Client: The target is 3-hydroxymyristoyl/3-hydroxydecanoyl-(acyl carrier protein) dehydratase from Erwiniaceae.

Target sequence: MPGLSEELSHFVVSPPQLICHEGEPDNMRCCFIFTADFSGFHGHFPGNPVLPGIVQIMLARYTAAAGKRARLIGVRRCKFLHSIKPGDTVSVDVKPGRHTGEYQAAIACNHIPCTRIVFELEHTGAWQ

Starting nanobody sequence: EVQLVESGGGLVQAGGSLRLSCVASGIDIKNGALAWYRQPPGNERDWVATIVGDKTVYADSVKGRFTVSRDNAKNTLYLQMNSLEPEDTATYYCWDNRRKIWGQGTLVTVSS

Folding the sequences together gives this model.
């Protein structure tokens, strides 16, 4: 079976896309829809499947990587505001943080803010 | 053998409409994630729209003008394109995300 990282890529519905607005930092966006067969729901939780927090961190890394290799160095902050369920449309928006290698992710499901993550990647090249 | 075959492309005037079809064989598209991409002349492929189950997601440039749908009985994915603009000129491709399979493409040309 493919690993969880490879399986996660099967649920991408909008590939990483660079969104540029005049006068604002570049924003990388990726969208996912996880169907109930995603193995990340197994045991989390019986009768009430919820996308695990570690998977949400993986979504942020996947989005920031934008087709490149990027090793997660660490997570500085993670706030979970609203549960993400099978079938939800998950939008992941990542922008550069205040320091090289730092990123800020905002995850929304069905347009409701769900999670905020500040994290660091080893590979910090500009999105081009 | 798994194949995706697009059809329905052609020449259309700006403001017009066109419906593309993608017939799948060798796979059942009922519950899969299927997408439309387009490649404008001289450019890379750009994502257009995706359907997964009953959910649809669209690129900002086509929201409100394009509609993706599926006919499970015919194993066919559709793209209804309305209010076409010259910028919509491209070869349109069907994509199966899980199997990583492209169709051969169908050319859409939108004239002024």

Consultant: All structures and outcomes here are computed predictions, with no experimental confirmation.

Client: Is this binder improved by Asn97 to Val with Arg98 to Trp?

Consultant: It appears not; predicted binding worsens greatly. In the binder's CDR3, Asn97 hydrogen bonds to the backbone of target Ser9, His10 and Val12, and Arg98 forms a salt bridge with target Asp37. The hydrophobic replacements cannot reproduce that chemistry, and the variant has no reliable placement. Neither substitution can be blamed alone. The starting sequence stays as the template, the best design so far.

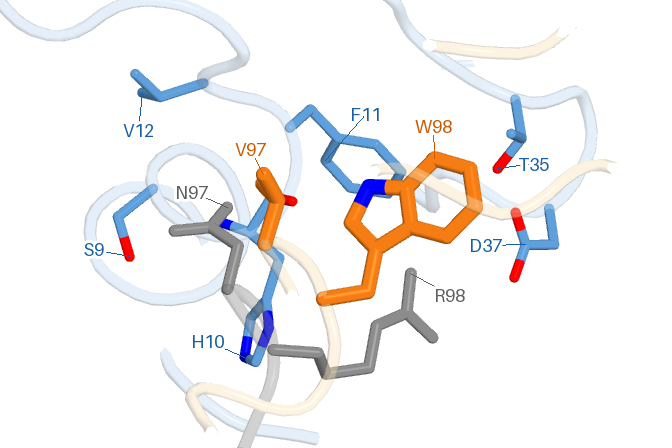
Asn97 to Val and Arg98 to Trp near target Ser9, His10, Val12 and Asp37, with old side chains gray, new ones orange and target residues blue. These views use one predicted model apiece and draw its polar contacts as dashes; the text follows the consensus of the predictions, so the two can differ.

Client: Would the Asn97 to Asp variant bind better or worse than the template?

Consultant: Far worse, by prediction, with no trustworthy bound structure. Aspartate has nearly the shape of asparagine, but trades the amide's hydrogen bond donor for a negative charge, which probably sits badly against the target's backbone carbonyls.

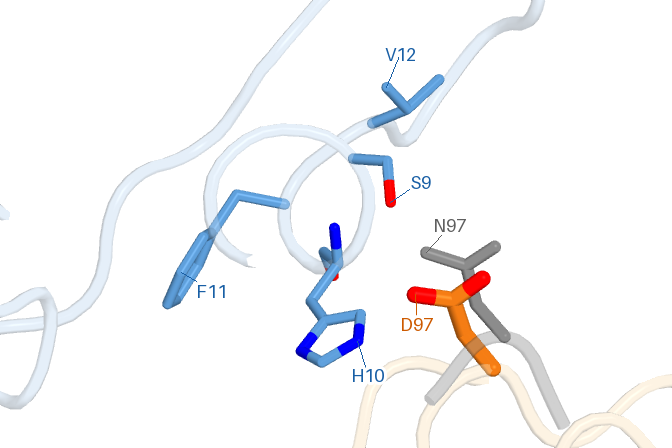
Asn97 to Asp, laid onto the template's pose, beside target Ser9 through Val12.

Client: Evaluate Val52 to Ile: better binder, worse binder, or equivalent?

Consultant: A better predicted binder. Valine at this CDR2 position rests against target Ile33, while isoleucine also reaches target Phe11, Val13 and Thr35. The extra carbon seems to fill out a largely hydrophobic patch. This design becomes the template.

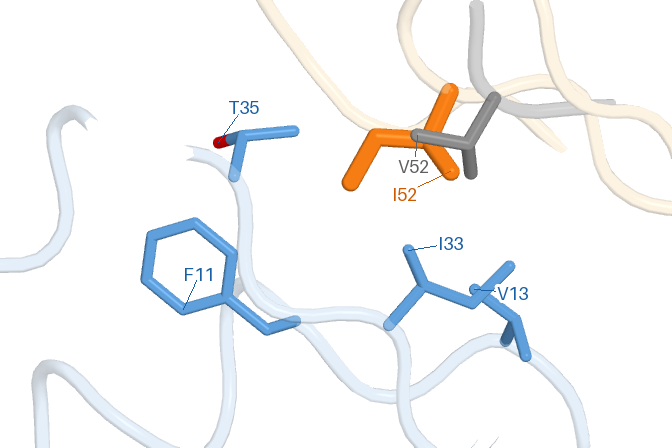
Val52 to Ile beside target Phe11, Val13, Ile33 and Thr35.

Client: Does Thr50 to Met with Ile52 to Glu undermine what the template does well?

Consultant: Yes, predicted binding suffers severely. In CDR2, Thr50 touches target Val13 and hydrogen bonds to its backbone, while Ile52 covers the neighbouring hydrophobic patch. The variant cannot be placed with confidence. Losing the threonine hydroxyl, adding bulk and putting a charge on that patch are all plausible causes, which this design cannot separate.

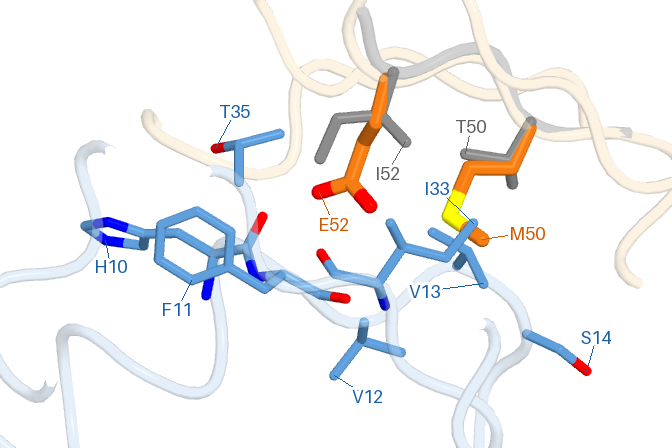
Thr50 to Met and Ile52 to Glu, laid onto the template's pose, near target Phe11, Val13, Ile33 and Thr35.

Client: Is the binder improved by Asn97 to Thr?

Consultant: It appears not; predicted binding hardly changes. Threonine gives up asparagine's hydrogen bonds to the target backbone and leans on target His10, while binder Lys100 gains a salt bridge with target Glu6. The new contacts may offset the lost ones. The template keeps Asn97.

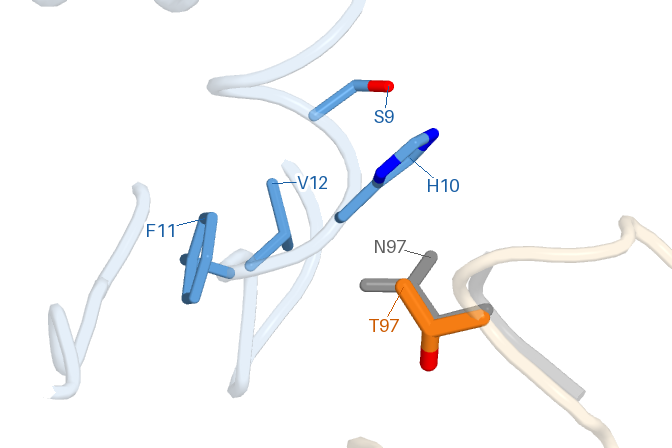
Asn97 to Thr beside target Ser9 through Val12.

Client: Would a design with Val57 to Tyr and Asn97 to Arg bind better or worse?

Consultant: It is expected to bind much worse than the template. Val57, in CDR2, lies against target Val13, and Asn97 sits close to the target backbone. Both replacements are much larger, so crowding is possible at either site, but there is no dependable structure to show it.

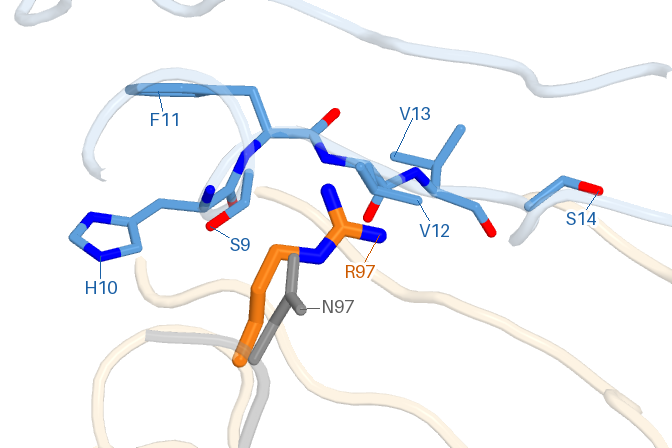
Asn97 to Arg, laid onto the template's pose, beside target Ser9 through Ser14.

Client: Evaluate Arg98 to Asn: better, worse, or equivalent?

Consultant: A far worse binder in the prediction. In this template Arg98 lies against target His10, and with asparagine the binder finds no convincing position. The shorter, neutral side chain may be unable to maintain that contact.

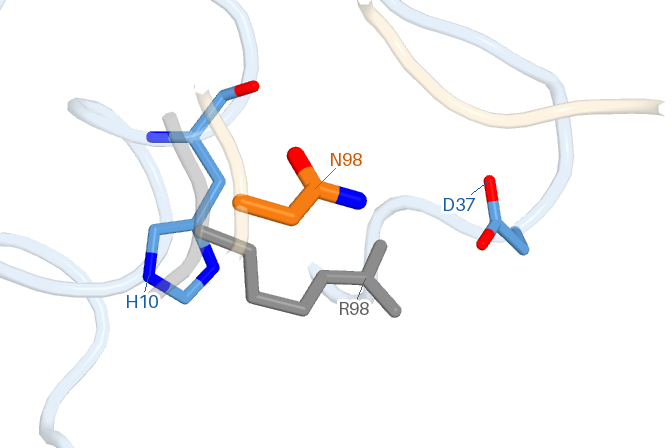
Arg98 to Asn near target His10 and Asp37.

Client: Does Ala33 to Asn in the binder undermine the template?

Consultant: No, it builds on it, improving predicted binding. This CDR1 alanine only grazes target His10 and Val12, whereas asparagine hydrogen bonds to the backbone of both. Its amide appears to have the reach and polarity that this exposed backbone needs. Asn33 joins Ile52 in the template.

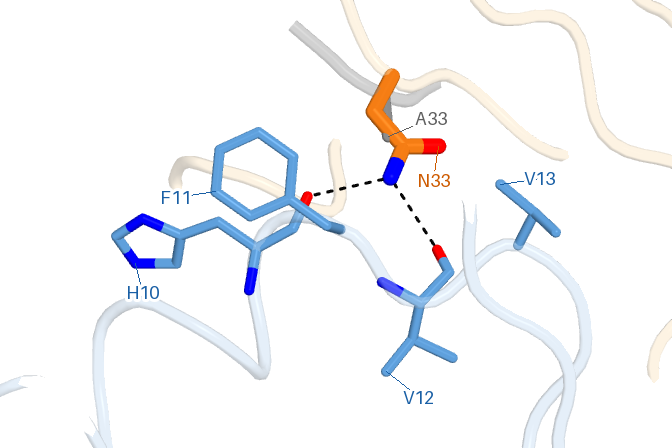
Ala33 to Asn beside target His10 through Val13.

Client: Is the binder improved by Asn33 to Asp with Asn97 to Asp?

Consultant: It appears not; computed binding falls sharply, and no reliable complex emerges. Both asparagines hydrogen bond to the backbone at target His10 and Val12. Carboxylates cannot donate such bonds and may repel the carbonyls, consistent with the earlier result for Asp97 alone.

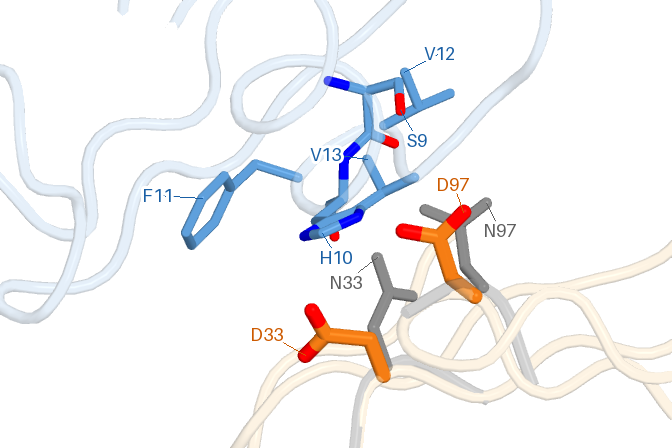
Asn33 to Asp and Asn97 to Asp, laid onto the template's pose, beside target Ser9 through Val13.

Client: Would the Asn97 to Phe variant bind better or worse than the template?

Consultant: Far worse, as modelled. The ring contacts target Val12, but the hydrogen bonds from position 97 to the target backbone disappear. Binder Lys100 gains the salt bridge with target Glu6, as it does in the threonine design. Since threonine loses the same bonds without penalty, the ring's bulk or lack of polarity is the likelier problem.

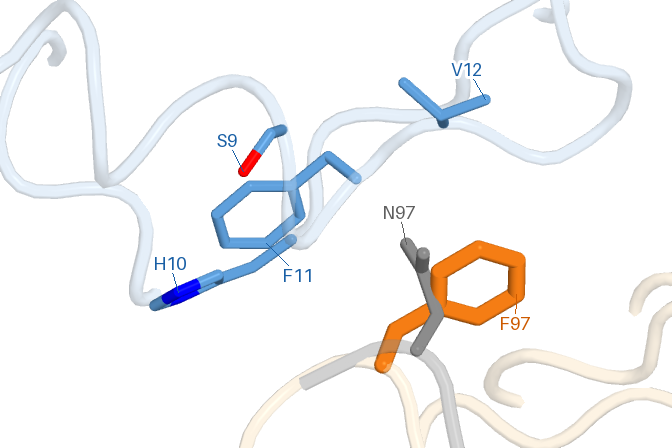
Asn97 to Phe beside target Ser9 through Val12.

Client: Evaluate Asn33 to Met: better, worse, or equivalent?

Consultant: A worse predicted binder. Methionine settles against target Phe11 and Val13 but forfeits the backbone hydrogen bonds to target His10 and Val12. Hydrophobic contact apparently does not repay the loss of polar pairing here.

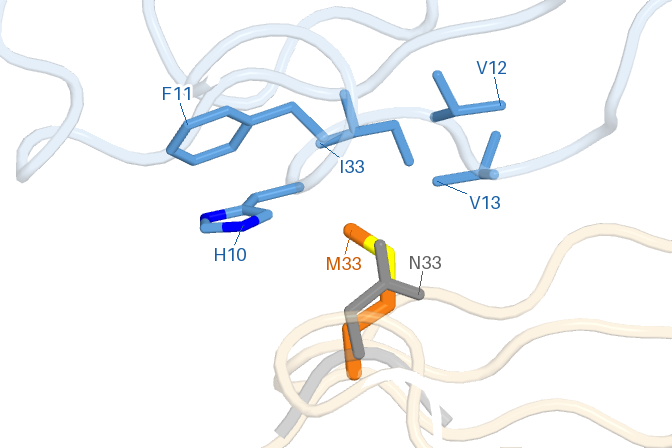
Asn33 to Met near target His10 through Val13 and Ile33.

Client: Does Asn33 to Asp on its own undermine the template?

Consultant: Yes, the predicted loss is large. Aspartate merely brushes target His10, Phe11 and Val12, without asparagine's hydrogen bonds. It fares worse than methionine, which also lacks them, suggesting that negative charge beside this backbone carries its own cost.

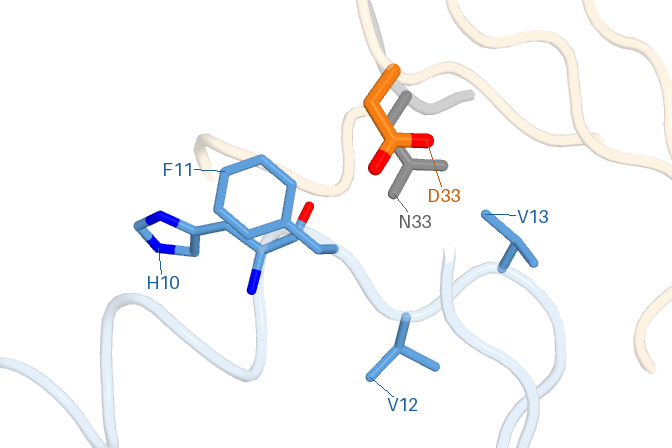
Asn33 to Asp beside target His10 through Val13.

Client: Is the binder improved by Asn97 to Arg alone?

Consultant: It appears not; modelled binding worsens. Arginine lies along target His10 and Val12 and keeps a hydrogen bond to the Val12 backbone, but loses those to Ser9 and His10. Being flexible and able to donate hydrogen bonds may make it less damaging than phenylalanine or aspartate, though it seems too long for a good fit.

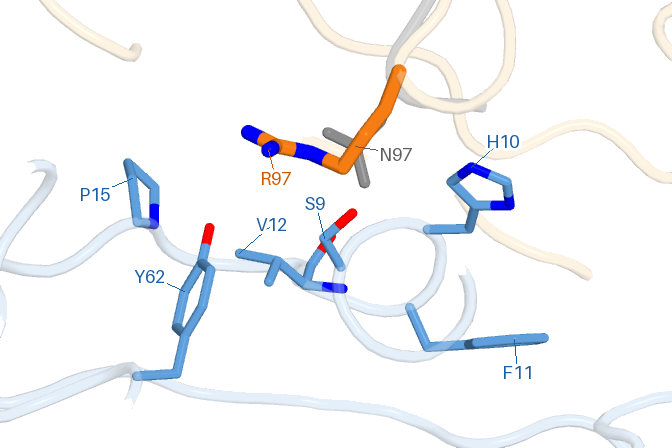
Asn97 to Arg near target Ser9 through Val12, Pro15 and Tyr62.

Client: Would the Val57 to Ile variant bind better or worse?

Consultant: Neither; the prediction is about the same. Both side chains touch target Val13, and unlike at binder position 52, the added carbon finds no new partner. The template keeps Val57.

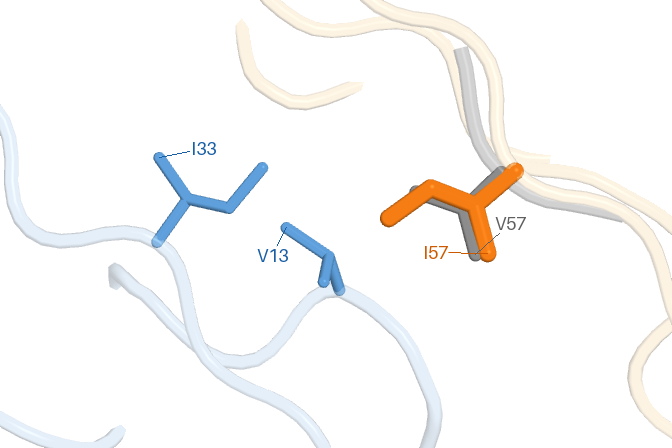
Val57 to Ile near target Val13 and Ile33.

Client: Evaluate Arg98 to His: better, worse, or equivalent?

Consultant: Equivalent in predicted binding. In the current template, Arg98 contacts target His10, hydrogen bonds to Thr35 and forms a salt bridge with Asp37. Histidine retains only the His10 contact. Elsewhere, binder Lys55 gains contact with target Gly87, and binder Asn97 loses its bond to the target Val12 backbone. Alongside the asparagine result at position 98, this suggests that covering His10 matters more than the salt bridge. Arg98 stays.

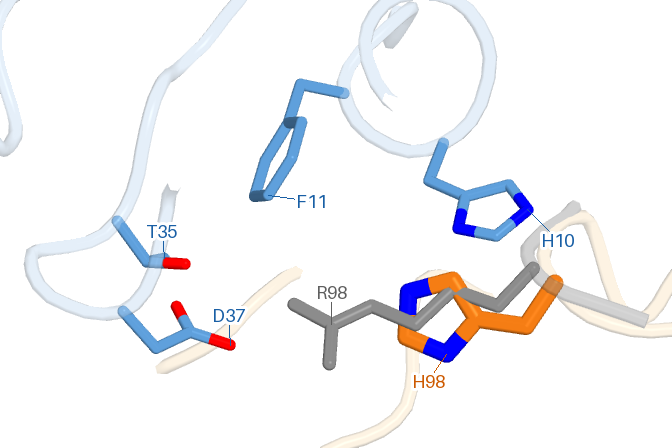
Arg98 to His near target His10, Phe11, Thr35 and Asp37.

Client: Does Gly53 to Glu with Asn97 to Thr undermine the template?

Consultant: No, it builds on it, with better predicted binding. Gly53, in CDR2, has no consistent target contact, while glutamate reaches across to rest on target Thr35. Thr97 again exchanges backbone hydrogen bonds for contact with target His10, and binder Lys55 gains contact with target Gly87. Thr97 alone is neutral in an earlier template, which hints at a contribution from Glu53, but that template lacks Asn33, so the credit belongs to the pair. Both are carried forward.

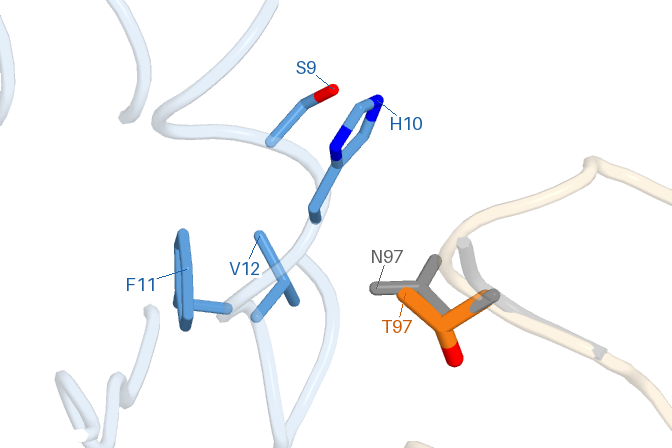
Asn97 to Thr beside target Ser9 through Val12.

Client: Which design is best overall?

Consultant: The one combining Ala33 to Asn, Val52 to Ile, Gly53 to Glu and Asn97 to Thr. It is predicted to bind far better than the starting nanobody, and its interface is modelled with confidence.

Final sequence: EVQLVESGGGLVQAGGSLRLSCVASGIDIKNGNLAWYRQPPGNERDWVATIIEDKTVYADSVKGRFTVSRDNAKNTLYLQMNSLEPEDTATYYCWDTRRKIWGQGTLVTVSS

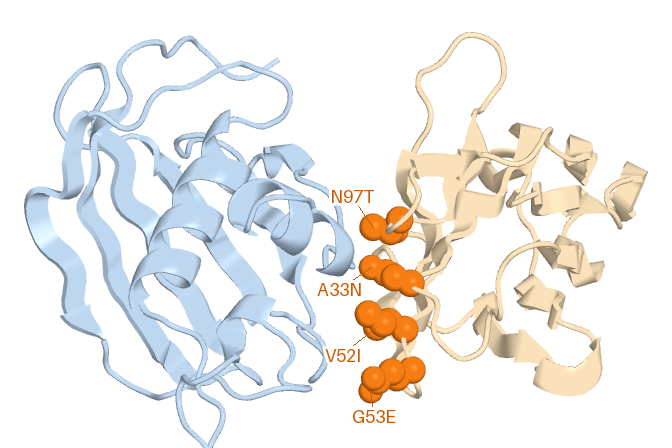
The whole final complex, with the target pale blue, the binder pale orange and the side chains that differ from the start as orange spheres.

Client: What does this target want from a binder?

Consultant: The predictions favor neutral polar side chains along the target backbone from His10 to Val13, with hydrophobic packing beside them. Binder Asn33 hydrogen bonds to that backbone at His10 and Val12, and binder Thr50 does so at Val13. Isoleucine is preferred to valine at binder position 52, against target Ile33 and Thr35, while either serves at position 57, against target Val13.

Binder position 97 appears to need something small, polar and uncharged, such as asparagine or threonine. Position 98 does well with arginine or histidine lying against target His10. Glutamate at 53, on target Thr35, is favored in combination with Thr97. The binder's framework Trp47 covers target Val13 through Pro15, its Tyr37 meets Pro15, its Lys55 touches target Ile33 and Gly87, and its Lys100 hydrogen bonds to target Ser9, though no substitution tests these positions.

The predictions argue against aspartate at binder position 33 or 97, methionine at 33, bulky residues at 97 and asparagine at 98. They also disfavor Val97 with Trp98, Met50 with Glu52, and Tyr57 with Arg97, judged as pairs. Above all, they favor keeping negative charge and excess bulk away from the target's exposed backbone.